Substitutions in a nanobody against an archaeal HicA toxin

The target is an archaeal HicA family toxin from a type II toxin-antitoxin system.

Target sequence: MSRLVPLNYGKVIKALSKIGYVVNHQRGSHLVMYPENKDKYVSLFRNRNPEYMVVVPAHKPIGRGMVRTIISEIALSVEEFSQLL

Starting nanobody, numbered sequentially along the chain: QVQLQESGGGLVQAGGSLRLSCAASGSISSALAMGWYRQAPGKQRELVAAIRSSGITNYANSVKGRFTISRDNAANTVYLQMNSLKPEDTAVYYCNVLLLSADTPAQEYWGQGTQVTVSS

The predicted pose of the binder on its target:
């Protein structure tokens, strides 16, 4: 069913970059990411409030629970996120 | 390269229905999302409806309850069923597909558009 494993944060960042996210800044051990251009990939994103922000812990690895939280914040299914890996 | 071909546009009276089709010339099995956009004269192009690889759909508020997007995976085709058409739906309708590539970011492909004209 859900087949998430712990992931190094670099893999998560790379996956999110495929759908237009970039690291905006780092706050401590956390990377704050936003879509580079909010007008691109409109067909992919739910109508979320304009934040679109996602926070990625700079951990090797990020635990399964936190990976799932990140996926839910960008409104993807586990299967959709897995396409990005 | 993927080429997208829209069809099904035309002239219709207000209150009528049309069904748009978008057929892809190449594989879209790995598409993250597909959608329909429209552009009326003098206006910016806007998203009308989208369907994601998961089957999740999203609609513009102006078309909710009247338009339905669907996908035929076997035919690599996406549809837009448009009911209760209004003159304000008059626009060129464009198909869009978002495909993953080996390199990031994902690539968007666009059709050439099909005209929908709704007379009062």
């Amino acid at each position: 069913m859900s087949r998430l494993v712990p992931l190094n944060y670099g893999k998560v960042i790379k996956a999110l970059s495929k759908i237009g996210y970039v690291v905006n800044h780092q706050r401590g051990s956390h990377l704050v990411m936003y879509p580079e251009n909010k007008d691109k990939y409109v067909s992919l994103f739910r109508n979320r409030n304009p934040e679109y922000m996602v926070v990625v812990p700079a951990h090797k690895p990020i635990g399964r629970g936190m990976v799932r939280t990140i996926i839910s914040e960008i409104a993807l299914s586990v299967e959709e996120f897995s396409q990005l890996l | 390269q993927v080429q997208l071909q829209e069809s099904g546009g035309g002239l219709v009276q207000a209150g009528g229905s049309l069904r748009l089709s978008c057929a892809a010339s190449g594989s879209i099995s790995s598409a993250l999302a597909m959608g329909w956009y429209r552009q009326a004269p003098g206006k910016q192009r806007e998203l009308v409806a989208a369907i994601r690889s998961s089957g999740i759909t999203n609609y513009a508020n102006s078309v909710k309850g009247r338009f339905t997007i669907s996908r035929d995976n076997a035919a690599n085709t996406v549809y837009l069923q448009m009911n209760s058409l209004k003159p304000e739906d008059t626009a060129v309708y464009y198909c869009n597909v978002l495909l993953l590539s080996a390199d990031t970011p994902a690539q968007e492909y666009w059709g050439q558009g099909t005209q929908v004209t709704v007379s009062s």

All structures and binding changes described here are computed predictions, not experimental observations.

In the first round, the binder is changed by R52->P in CDR2, and predicted binding improves. The arginine forms a salt bridge with target E80 and hydrogen bonds to the backbone of target L44 and A75, but it also lies near the like-charged target R46. Proline only grazes this area. Elsewhere, the backbone of binder L47 gains a hydrogen bond to R46, binder L98 reaches target K40, and binder A106 moves its backbone hydrogen bond from target Y41 to K40, while binder L32 and L100 lose some packing. Relief of charge repulsion and this resettling may outweigh the lost salt bridge. The variant becomes the parent sequence, the best design so far, on which the next round builds.

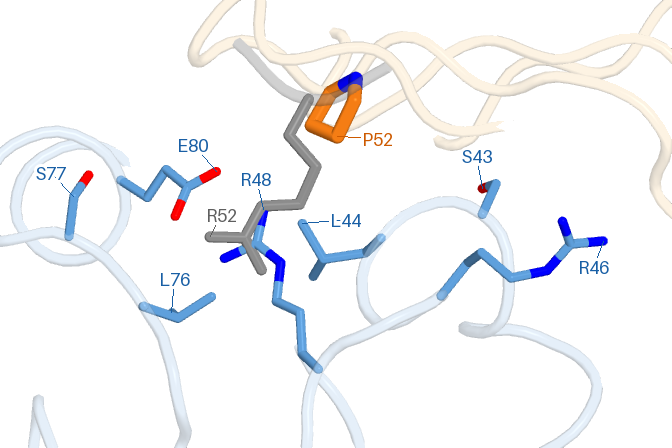
R52->P near target S43, L44, R46, R48 and E80, with the old side chain in gray, the new one in orange and target residues in blue. These views use one predicted model apiece and draw its polar contacts as dashes; the text follows the consensus of the predictions, so the two can differ.

Next comes A33->Y + D103->K + E108->Y, and the computed consequence is a large loss of binding. In the parent sequence, A33 of CDR1 sits against target S43 and L44, while in CDR3, D103 pairs with target K14 and E108 rests on target K40. The variant cannot be placed reliably on the target. Tyrosine may crowd the alanine's site and lysine may repel K14, but the effects cannot be separated.

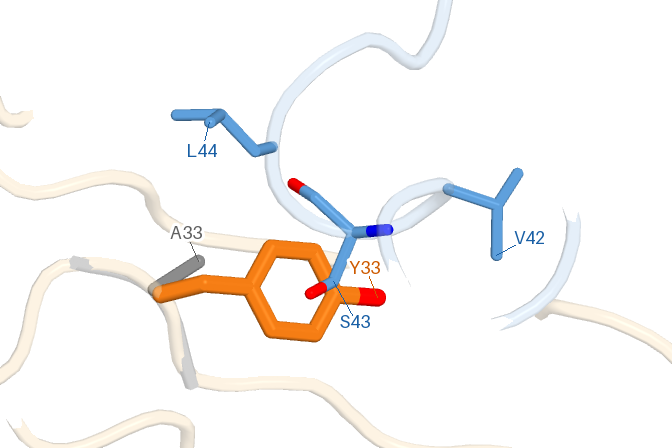
A33->Y laid onto the parent's pose, beside target V42, S43 and L44.

The binder bearing L98->V + P105->R + A106->L, all in CDR3, is predicted to hold the target far less well than the parent sequence. L98 lies against target K40 and Y41, P105 skims the surface, and A106 makes backbone hydrogen bonds with target K18 and K40. No dependable bound arrangement emerges for the variant. Valine has less reach, arginine brings positive charge toward lysines, and leucine adds bulk where the backbones meet, so any of them could contribute.

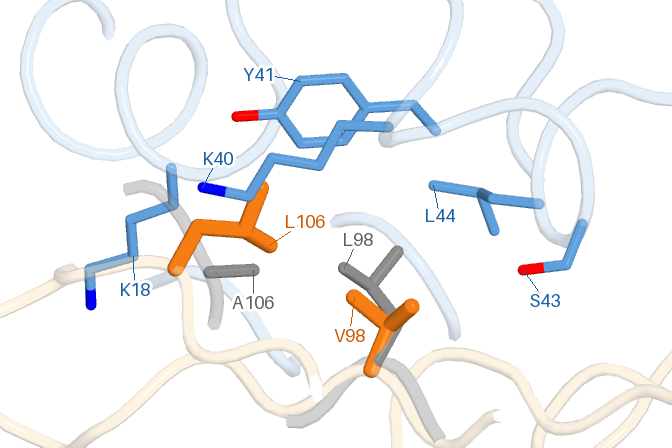
A106->L and L98->V laid onto the parent's pose, with target K18, K40, Y41, S43 and L44.

The following round makes L100->M in CDR3, and modelled binding weakens. Leucine touches target K18 and Q83, and methionine keeps these and adds target L84. Binder N58 also gains contact with target N47, while binder L47 loses target S43. The contacts do not clearly explain the decline, but they show that touching more of the target need not help.

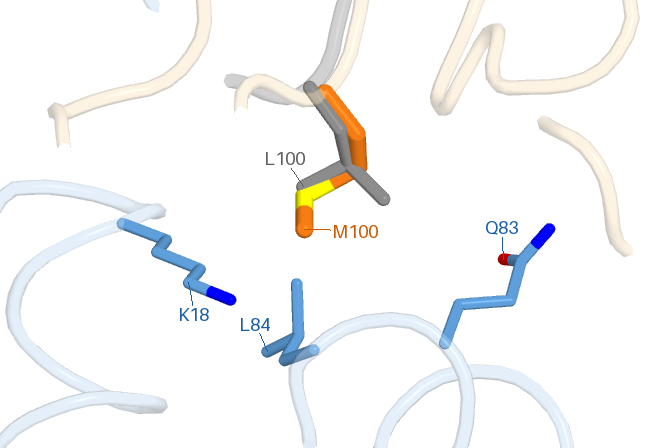
L100->M among target K18, Q83 and L84.

For S54->Y + N58->M + E108->L, the prediction is a steep drop in binding. Binder S54 in CDR2 hydrogen bonds to target E80, N58 lies against target R46, and E108 against target K40. The variant has no trustworthy position on the target. Larger or more hydrophobic side chains plausibly suit these charged neighbors poorly. The parent sequence stays.

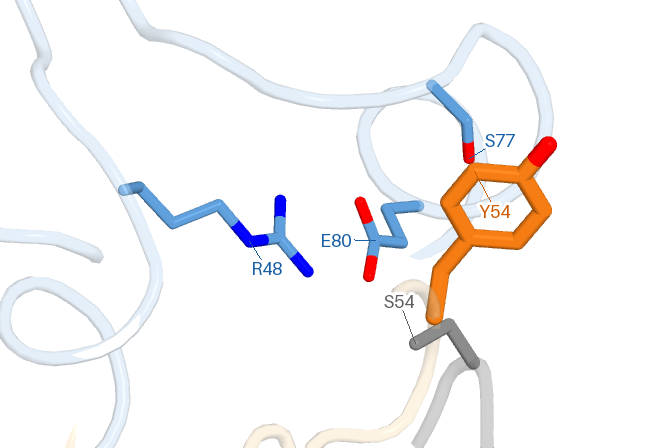
S54->Y with target R48, S77 and E80.

With L32->E + N58->K + A102->V, the binder is expected to grip much more weakly than the parent sequence. Before, binder L32 in CDR1 leans on target Q83 and L84, N58 on target R46, and the backbone of A102 in CDR3 bonds to target K18. The variant docks differently, with E32 at target H25 and V32, K58 at target Y52, and V102 at target G28. Replacing a hydrophobic contact with a charge, or putting lysine beside an arginine, may undermine the original fit.

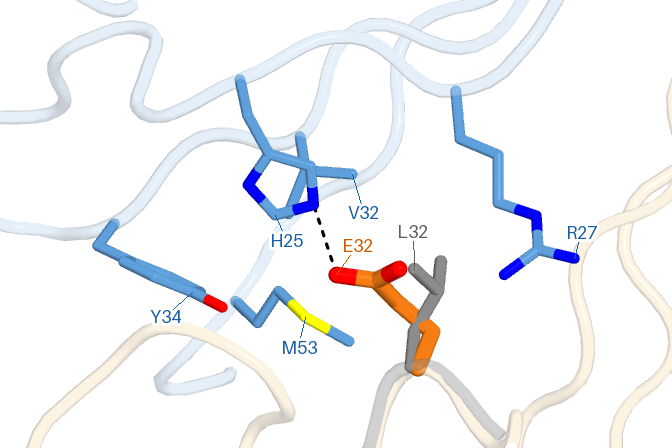
L32->E with the old binder laid onto the new pose, near target H25, R27, V32, Y34 and M53.

The binder is next changed in CDR3 by L100->V + T104->S + E108->Q, and predicted binding strengthens. Valine keeps the contact with target Q83 and gives up target K18. Serine, like threonine, only brushes K18, and glutamine rests on target K40 as glutamate does. Binder A33 loses target L44, and binder L98 loses K40. These contacts offer no obvious reason for the gain, though a preference for a compact residue at 100 would agree with the methionine result. All three substitutions enter the parent sequence.

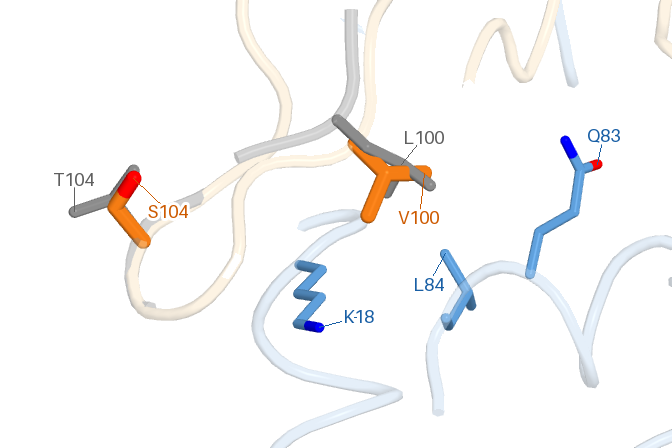
L100->V and T104->S with target K18, Q83 and L84.

Then comes A31->V + L98->Y + S101->T, with a large computed loss. The backbone of A31 in CDR1 bonds to target Q83, that of S101 in CDR3 bonds to target K18, and L98 lies against target Y41. The variant's placement is too uncertain to give new contacts. Valine and threonine branch next to the backbone and could disturb those bonds, while tyrosine may be too large for the leucine's site.

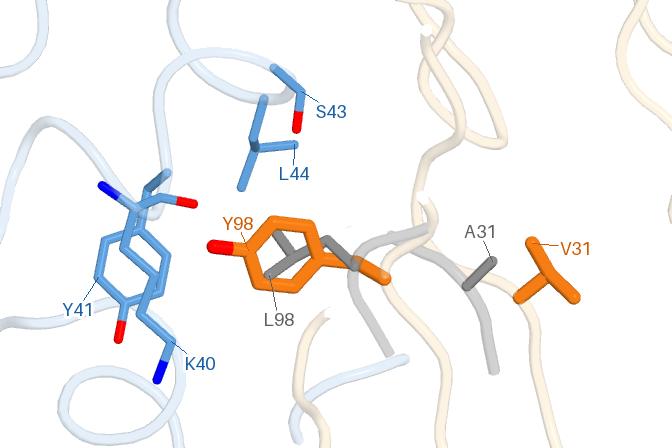
L98->Y and A31->V laid onto the parent's pose, with target K40, Y41, S43 and L44.

The binder bearing S54->V + D103->G + S104->D is predicted to attach less well than the parent sequence. Valine touches target E79 and E80 but loses the serine's hydrogen bonds to E80. Glycine removes the salt bridge to target K14, and D104 stays at the fringe of target K18 without replacing it. Backbone bonds from binder A31 to target Q83 and binder A102 to K18 also disappear. The loss of polar pairings is a likely cause.

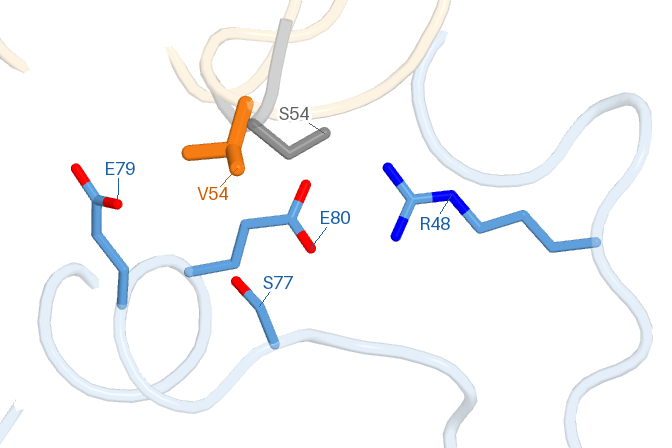
S54->V beside target R48, S77, E79 and E80.

The next round introduces S30->G + S53->L + Q107->E, and modelled binding improves. Position 30 in CDR1 remains marginal to target Q83. In CDR2, L53 trades the serine's hydrogen bond to Q83 for packing across target E79, E80 and Q83, whose side chains have nonpolar stems that leucine can cover. In CDR3, E107 turns a glancing contact with target K40 into a salt bridge. Binder S54 gains a hydrogen bond to target R48, while binder A31 loses its bond to Q83. The packing and the charge pair are both plausible contributors, and all three substitutions are carried forward.

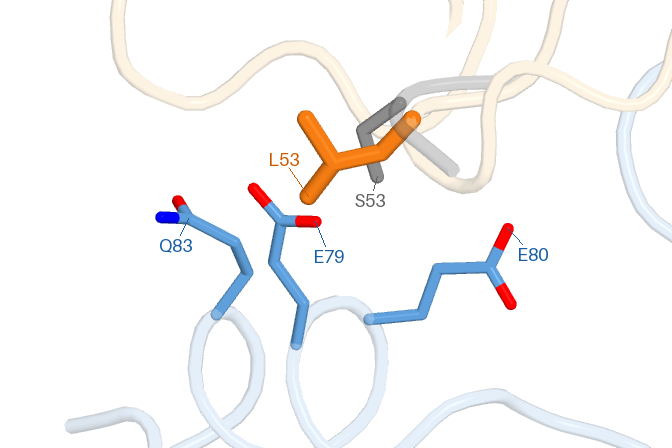
S53->L against target E79, E80 and Q83.

For G30->A + L53->K + P105->F, the computed consequence is weaker binding. Alanine stays peripheral, lysine covers the same target E79, E80 and Q83 as leucine, and phenylalanine settles on target S17, which proline only skims. Binder A31 regains its bond to Q83. Despite the neighboring glutamates, lysine forms no salt bridge. The contacts leave the decline unexplained, although losing proline could loosen CDR3.

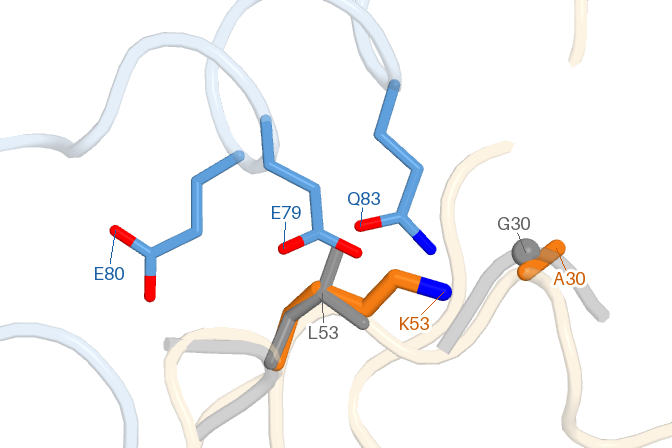
L53->K and G30->A with target E79, E80 and Q83.

With L32->D + N58->Q + L98->I, the binder is expected to hold far more weakly than the parent sequence. There, L32 lies on target L44 and L84, N58 bonds to the backbone of target S43 and touches R46, and L98 meets target Y41. The variant binds in another orientation: D32 pairs with target R27 and bonds to H25 and Y34, Q58 bonds to the backbone of target P35, and I98 touches target M53. Both variants with an acid at 32 move toward H25, suggesting that leucine helps hold the original site, though neither tests it alone.

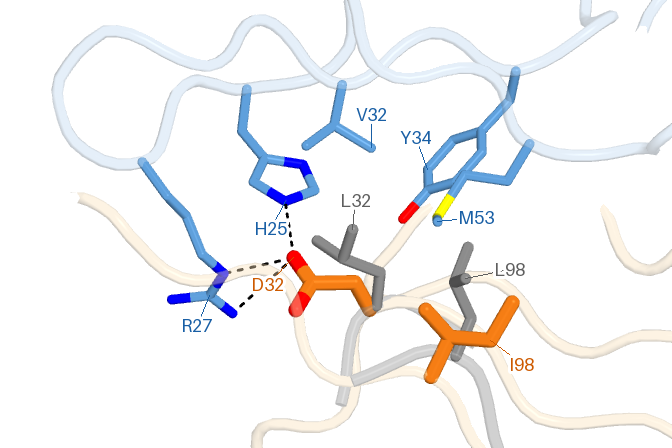
L32->D and L98->I with the old binder laid onto the new pose, near target H25, R27, V32, Y34 and M53.

The binder is then changed by A33->T, and predicted binding declines. Alanine touches target S43, and threonine touches both S43 and L44, with no contacts lost elsewhere. The contacts alone do not account for this, but a site with room for little more than a methyl group would fit both this result and the tyrosine variant.

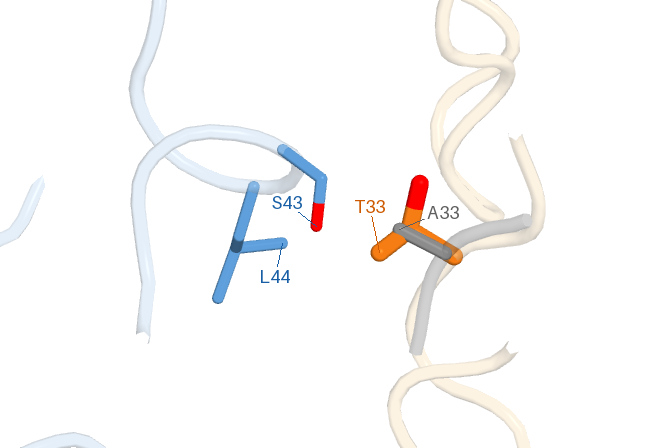
A33->T beside target S43 and L44.

P52->R + V100->L + Q108->E restores three starting residues, and the computed result is a large loss. Arginine recovers its salt bridge to target E80, its bond to the backbone of target A75 and its contact with target L44, which binder L98 also reaches. However, binder L47 loses target S43 and its bond to R46, and binder S54 loses target R48. Position 100 still touches target Q83, while E108 gives up the glutamine's packing and hydrogen bond at target K40. Together with the first round, this suggests that R52 makes its contacts at the expense of others nearby.

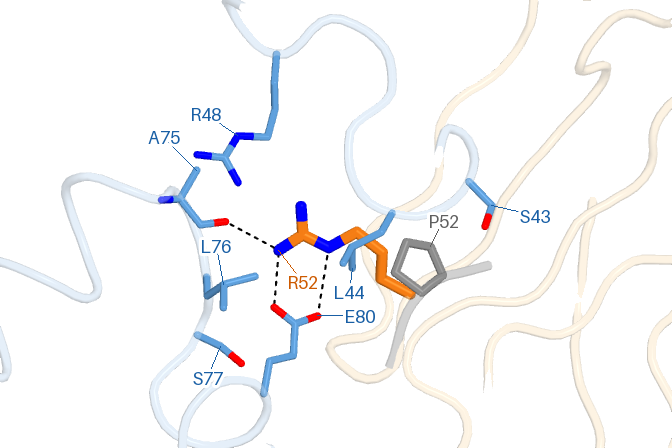
P52->R among target S43, L44, R48, A75 and E80.

The binder bearing L53->F is predicted to stick less well than the parent sequence. Leucine spans target E79, E80 and Q83, whereas phenylalanine keeps only Q83, and binder S54 loses its bond to target R48. The rigid ring appears to fit this surface less closely than a branched aliphatic chain.

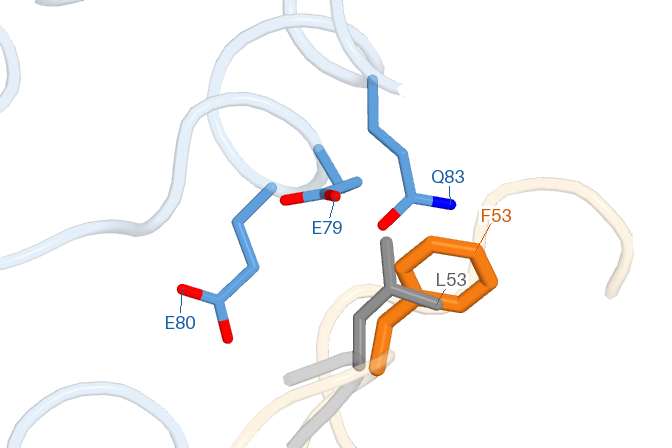
L53->F with target E79, E80 and Q83.

With L98->N, modelled binding falls sharply. Asparagine gives up the leucine's packing on target Y41 for a hydrogen bond to target S43, and binder N58 loses its bond to the S43 backbone. This lone substitution suggests that a polar contact cannot replace hydrophobic cover of the tyrosine. The variants with valine, tyrosine or isoleucine here also fare badly, though alongside other changes, so leucine's shape may matter too.

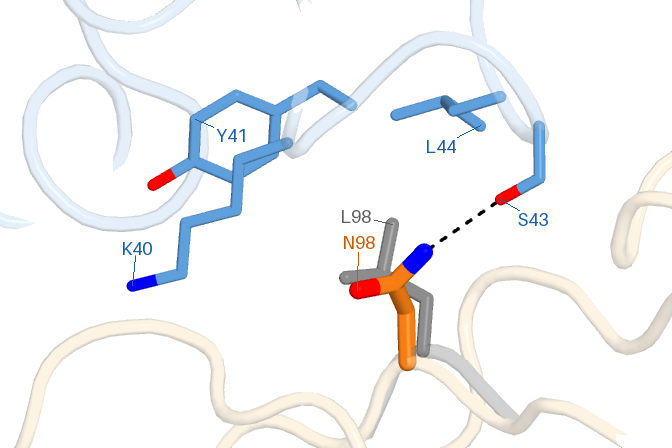
L98->N near target K40, Y41, S43 and L44.

The best design overall carries S30->G + R52->P + S53->L + L100->V + T104->S + Q107->E + E108->Q. It is predicted to bind far better than the starting nanobody, and its modelled interface is a confident one.

Final sequence: QVQLQESGGGLVQAGGSLRLSCAASGSISGALAMGWYRQAPGKQRELVAAIPLSGITNYANSVKGRFTISRDNAANTVYLQMNSLKPEDTAVYYCNVLLVSADSPAEQYWGQGTQVTVSS

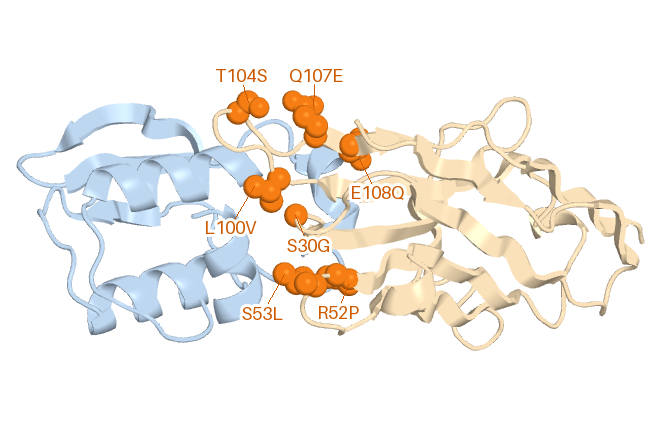
The final complex, with the target in pale blue, the binder in pale orange and side chains that differ from the start as orange spheres.

The predictions favor a binder that fits closely against the target helix from K40 to L44, with leucine at 98 on Y41, a small alanine at 33 on S43, framework L47 and A50 alongside, and leucine at 32 on target L44 and L84. Across target E79, E80 and Q83, they favor leucine at 53, a hydrogen-bonding serine at 54 and a compact valine at 100. Near target R46, proline at 52 is preferred to arginine, with asparagine retained at 58. Facing the target's lysines, the favored CDR3 offers D103 to K14, E107 and neutral Q108 to K40, and backbone hydrogen bonds from A102 and A106.

The predictions disfavor extra bulk at 33, an aromatic ring at 53, methionine at 100 and a polar residue at 98, each tested alone. On the less direct evidence of combined substitutions, they also argue against acids at 32, losing the serine at 54, and positive charge on CDR3 where it faces the target's lysines.